Scientist: The target is an Imm33 domain-containing immunity protein from Actinomycetaceae: MADTQSPEIPEFIPKSGACLVTNTILSGEGRLKWCVREESARPEDNGWRFFSHIDTDEYLADPSNFTVISFNHAIRIEPAVMGLYDLPVGTDVQLVVDEKGRRFMDNETGDVVIGPSSDGDSPEDTHED

The starting antibody Fv, numbered sequentially along each chain, is: VH: EVKLEESGGGLVQPGGSMKLSCAASGFFFEYLLVDWVRQSPEKGLEWVAEIQNPDLGNAIHYAESVKGRFTVSRDDSKSSVYLQMNSLRAEDTGIYYCSGSWFKYWGQGTLVTVSA VL: QVVLTQSPGIMSASPGEKVTITCSASSSSSYMYWFQQKPGTSPKLWIYSTKKLYSGVPARFRGSGSGTSYSLTISRMEAEDAATYYCQQVKDNTVTFGGGTKLEIK

All structures and outcomes here are computed predictions, not measurements.

What does light-chain Y31H do?

Colleague: It makes a poorer predicted binder. Tyr31 lies against the target loop from Ser40 to Pro43, and with histidine the antibody cannot be placed reliably. The smaller, more polar ring may suit that surface less well.

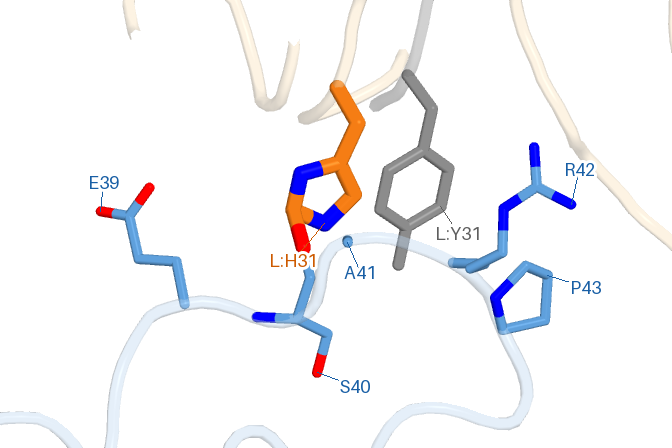
Light-chain Y31H beside target Glu39 to Pro43, with the old side chain gray, the new one orange and target residues blue. These views use one predicted model apiece and draw its polar contacts as dashes; the text goes by what most predictions agree on, which may be fewer bonds.

Scientist: And light-chain Y31D?

Colleague: Predicted binding is reduced, again without a dependable pose. Aspartate probably sacrifices nonpolar contact while adding negative charge beside an already acidic loop. The starting design remains the running best.

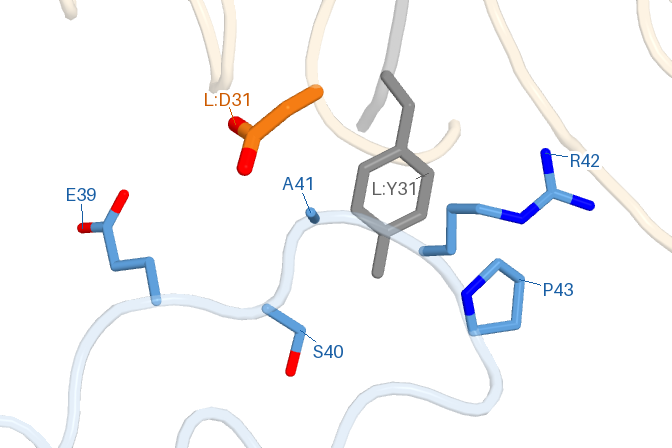
Light-chain Y31D beside target Glu39 to Pro43.

Scientist: What about heavy-chain F28I?

Colleague: This mutant is predicted to bind more tightly and becomes the running best. Isoleucine keeps phenylalanine's contacts with target Asn23 and Leu26 but drops Ser27. Heavy-chain Val2 now meets target Ser64, and heavy-chain Tyr105 and light-chain Ser49 gain hydrogen bonds to the target backbone, though light-chain Tyr48 leaves target Pro63. A smaller hydrophobic side chain may let the antibody settle better.

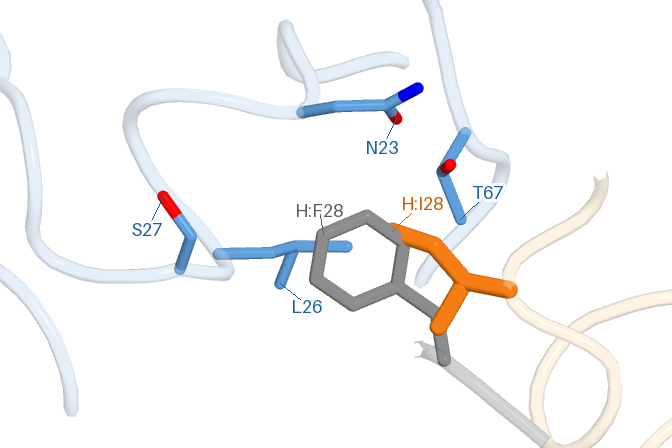
Heavy-chain F28I with target Asn23, Leu26 and Ser27.

Scientist: How does heavy-chain S101D fare?

Colleague: It is a poorer predicted binder. Neither residue contacts the target consistently, so the effect looks indirect. Heavy-chain Ile28 and Val2 lose their packing, and heavy-chain Glu50 approaches the similarly charged target Glu44.

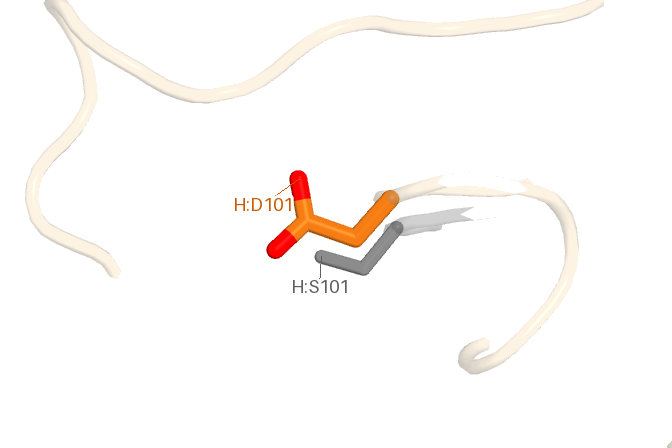
Heavy-chain S101D, with no target residue near enough to draw.

Scientist: What happens with heavy-chain Q52N+L56F+G57N and light-chain Y54F together?

Colleague: Predicted binding is improved, and all four mutations carry forward. Phe56 keeps leucine's contacts with target Ala18 and Ser70 and adds Ile69, plausibly through its larger surface. Neither asparagine makes a lasting contact, and light-chain Phe54 rests on target Pro63 as tyrosine does. Heavy-chain Asp55 and Trp102 each lose a hydrogen bond. No single mutation can take the credit.

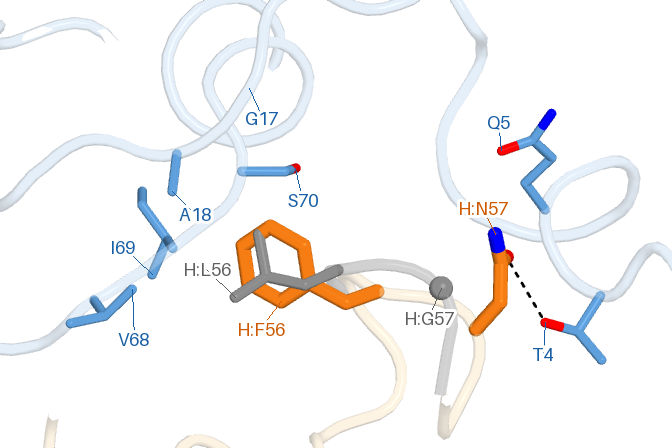
Heavy-chain L56F+G57N with target Thr4, Gln5, Ala18, Ile69 and Ser70.

Scientist: And light-chain V90E?

Colleague: It is predicted to bind far more weakly. Valine sits against target Arg42 and Pro43. Glutamate keeps the proline contact and forms a salt bridge with Arg42, but also lies near target Glu44. Repulsion and the cost of burying a charge probably outweigh the bridge.

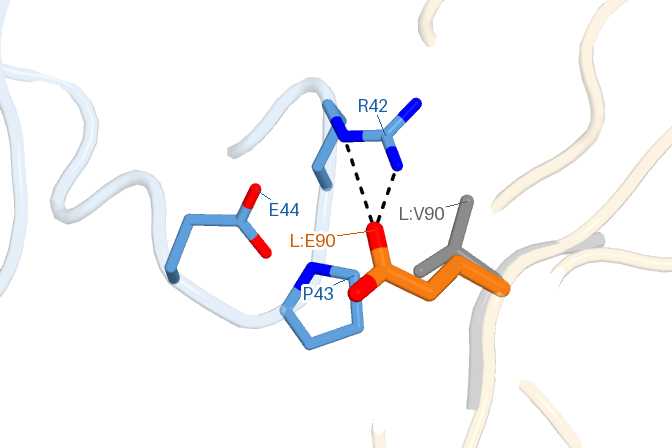
Light-chain V90E with target Arg42, Pro43 and Glu44.

Scientist: What about heavy-chain D55P+F56K+F103Y with light-chain S49N?

Colleague: Predicted binding is greatly reduced, and no trustworthy pose emerges. In the running best, Asp55 hydrogen-bonds to target Ser70 and His73, Phe56 covers target Ala18 and Ile69, Phe103 grazes target Arg42, and Ser49 bonds to the target's Ser40 backbone. Proline cannot reproduce aspartate's side-chain bonds, and lysine brings charge to a largely nonpolar patch, but the individual effects cannot be separated.

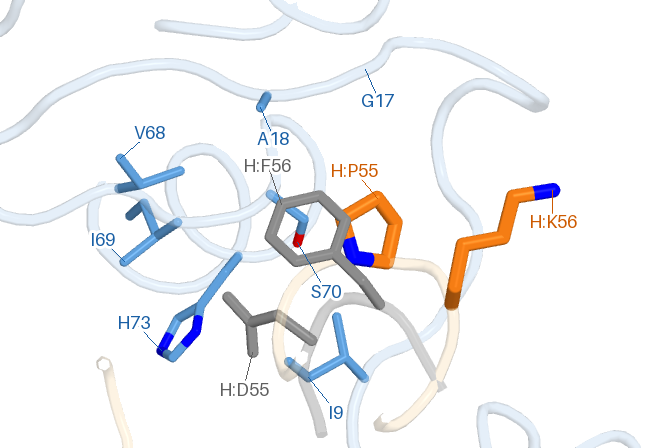
Heavy-chain D55P+F56K laid onto the earlier design's pose, with target Ala18, Ile69, Ser70 and His73.

Scientist: And heavy-chain F56Y+Y105L with light-chain Y33N+F54G?

Colleague: That is a much poorer predicted binder. Tyr56 trades target Ile69 for Glu44. Leu105 still touches target Ser64 but loses tyrosine's hydrogen bond there and its contact with Pro63. The light-chain mutations give up target Ala41 and Pro63, respectively. Removing three aromatic rings probably costs more than the hydrogen bonds gained elsewhere repay.

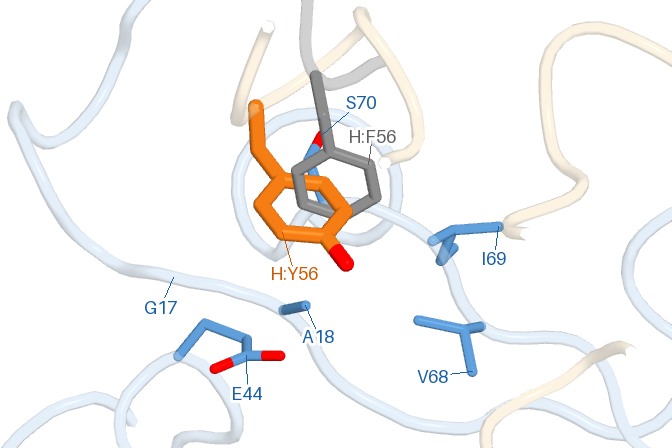
Heavy-chain F56Y with target Ala18, Glu44, Ile69 and Ser70.

Scientist: What does heavy-chain Y31G do?

Colleague: Predicted binding is sharply reduced. This tyrosine spans target Leu26, Thr67, Ile69 and His73, and with glycine the pose becomes uncertain. That patch appears to need a substantial side chain covering it.

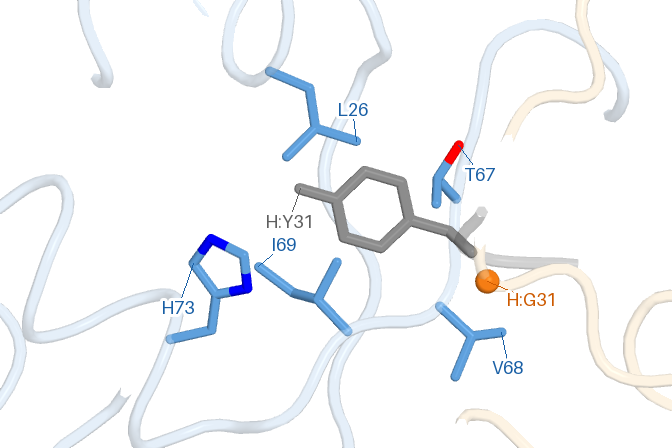
Heavy-chain Y31G laid onto the earlier design's pose, with target Leu26, Thr67, Ile69 and His73.

Scientist: How about heavy-chain P54I?

Colleague: It is predicted to bind far more tightly and becomes the running best. Proline has no stable contact and isoleucine only brushes target Ser6, so local contacts do not explain the gain. Elsewhere, heavy-chain Trp47 and Glu50 pick up target Met1, although Glu50 nears the acidic target Asp3 and heavy-chain Phe56 loses target Ile69. Removing proline's backbone constraint may help the loop accommodate the target's N-terminus.

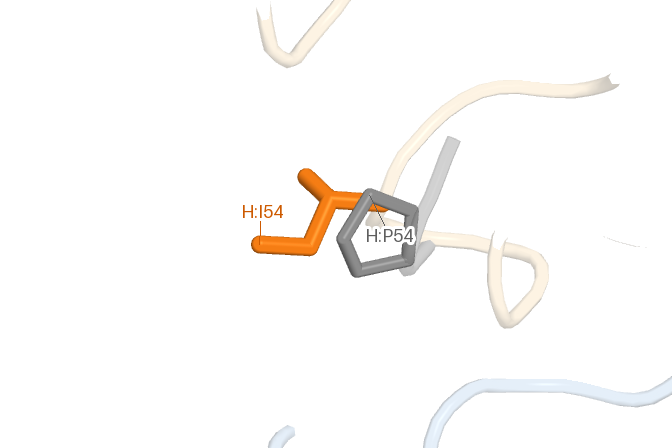
Heavy-chain P54I, with no target residue near enough to draw.

Scientist: And heavy-chain N57T?

Colleague: The mutant is a far poorer predicted binder. In the running best, Asn57 now hydrogen-bonds to the backbone of target Thr4 and Gln5 and touches Ser6. Threonine keeps none of this, the pose shifts, and contacts with target Met1 are lost. Asparagine's longer amide side chain seems to hold the N-terminus in place.

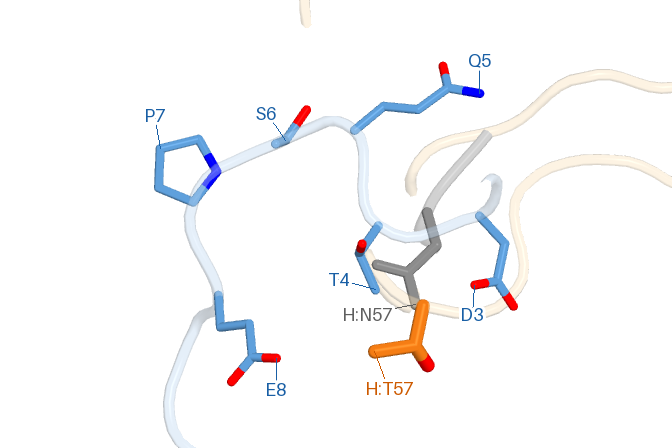
Heavy-chain N57T with target Asp3 to Glu8.

Scientist: What comes of light-chain K51S?

Colleague: Predicted binding is essentially unchanged, so Lys51 stays. Its salt bridge with target Glu39 gives way to a marginal contact, suggesting the bridge adds little, perhaps because water competes for both charges.

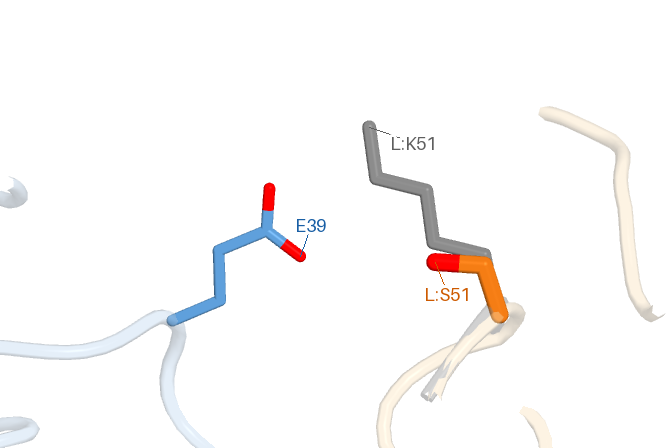
Light-chain K51S with target Glu39.

Scientist: And light-chain N93F?

Colleague: It is predicted to bind about as tightly, and is not kept. Asparagine touches target Met1 and hydrogen-bonds to the Ala2 backbone, whereas phenylalanine lies along Met1 to Asp3 without that bond. Heavy-chain Trp47, Glu50 and His61 lose their packing against Met1, while heavy-chain Trp102 gains a bond to target Glu44. The gains and losses apparently cancel.

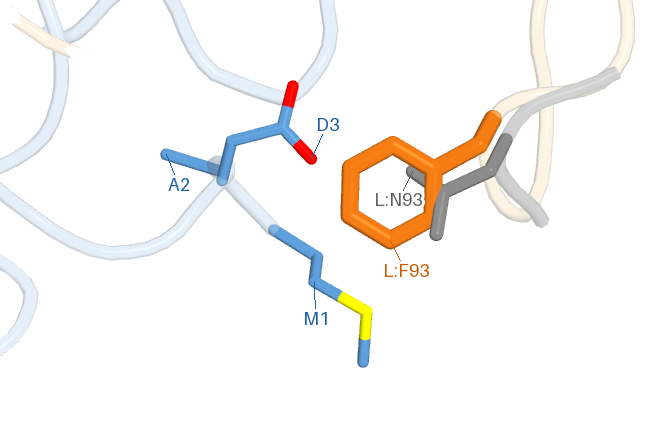
Light-chain N93F with target Met1, Ala2 and Asp3.

Scientist: What about light-chain Y31I?

Colleague: Predicted binding is about the same, and tyrosine stays. Isoleucine covers the same target residues, Ser40 to Pro43. Compared with histidine and aspartate in the starting design, this suggests that hydrophobic bulk matters more here than a ring or hydroxyl.

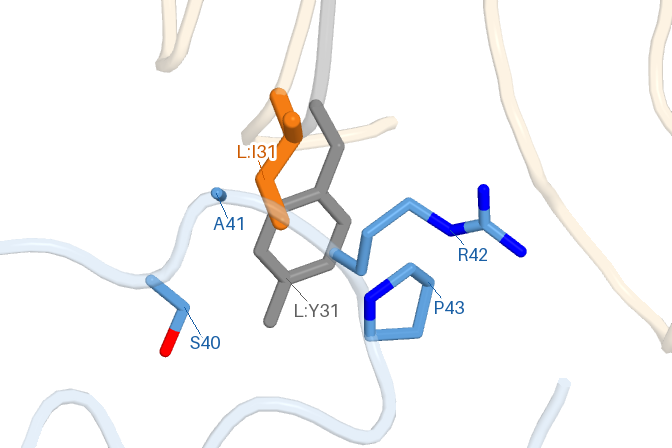
Light-chain Y31I with target Ser40 to Pro43.

Scientist: And heavy-chain E50M+N53A+N57Y with light-chain Y33H?

Colleague: That mutant is predicted to bind much more weakly. Met50 loses glutamate's salt bridge to target Arg42 and its hold on Met1. Ala53 loses a hydrogen bond to the target's Val68 backbone, and Tyr57 merely leans on target Gln5 without asparagine's bonds. His33 keeps the bond to target Ala41 but leaves Arg42. The lost polar contacts are a likely cause, though no mutation is isolated.

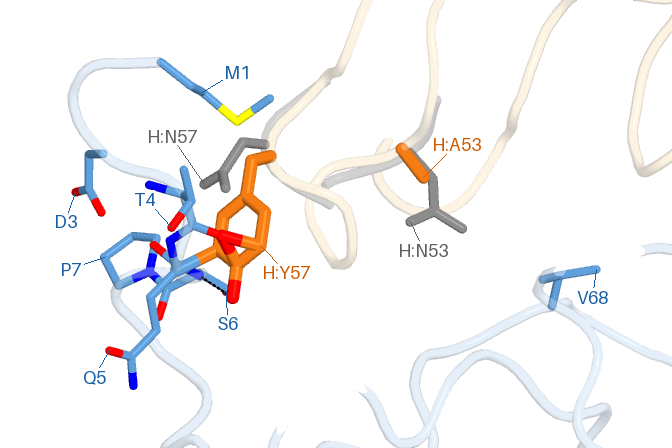
Heavy-chain N53A+N57Y with target Thr4, Gln5, Ser6 and Val68.

Scientist: Which design is best overall?

Colleague: The one carrying heavy-chain F28I+Q52N+P54I+L56F+G57N and light-chain Y54F. It is a far better predicted binder than the start, with a confidently modelled interface: VH: EVKLEESGGGLVQPGGSMKLSCAASGFIFEYLLVDWVRQSPEKGLEWVAEINNIDFNNAIHYAESVKGRFTVSRDDSKSSVYLQMNSLRAEDTGIYYCSGSWFKYWGQGTLVTVSA VL: QVVLTQSPGIMSASPGEKVTITCSASSSSSYMYWFQQKPGTSPKLWIYSTKKLFSGVPARFRGSGSGTSYSLTISRMEAEDAATYYCQQVKDNTVTFGGGTKLEIK

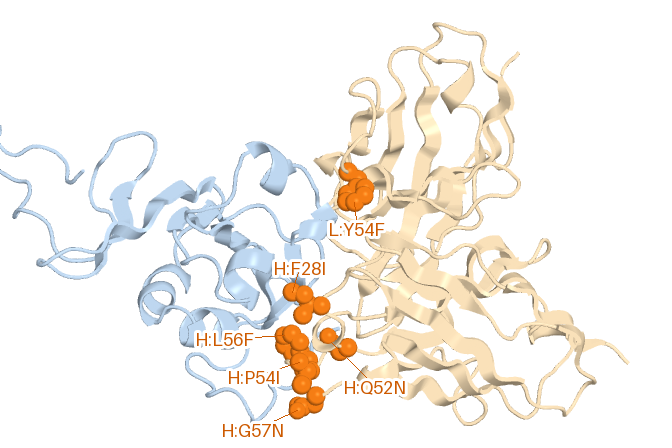
The final complex, with the target pale blue, the antibody pale orange and side chains that differ from the start as orange spheres.

Scientist: So what does this target want from a binder?

Colleague: The predictions favor hydrophobic cover: heavy-chain Ile28 and Tyr31 around target Leu26 and Ile69, and tyrosine or isoleucine at light-chain position 31 against target Ser40 to Pro43. Heavy-chain Phe56, Trp102 and Tyr105 add aromatic contacts, though none is tested alone. Target Arg42 pairs with heavy-chain Glu50, with uncharged light-chain Val90 alongside.

They also favor isoleucine over proline at heavy-chain position 54, in a loop that hydrogen-bonds to the target through Asn52, Asn53, Asp55 and Asn57. They argue against replacing that Asn57, stripping away large contacting side chains, or adding acids at light-chain positions 31 and 90 or heavy-chain position 101.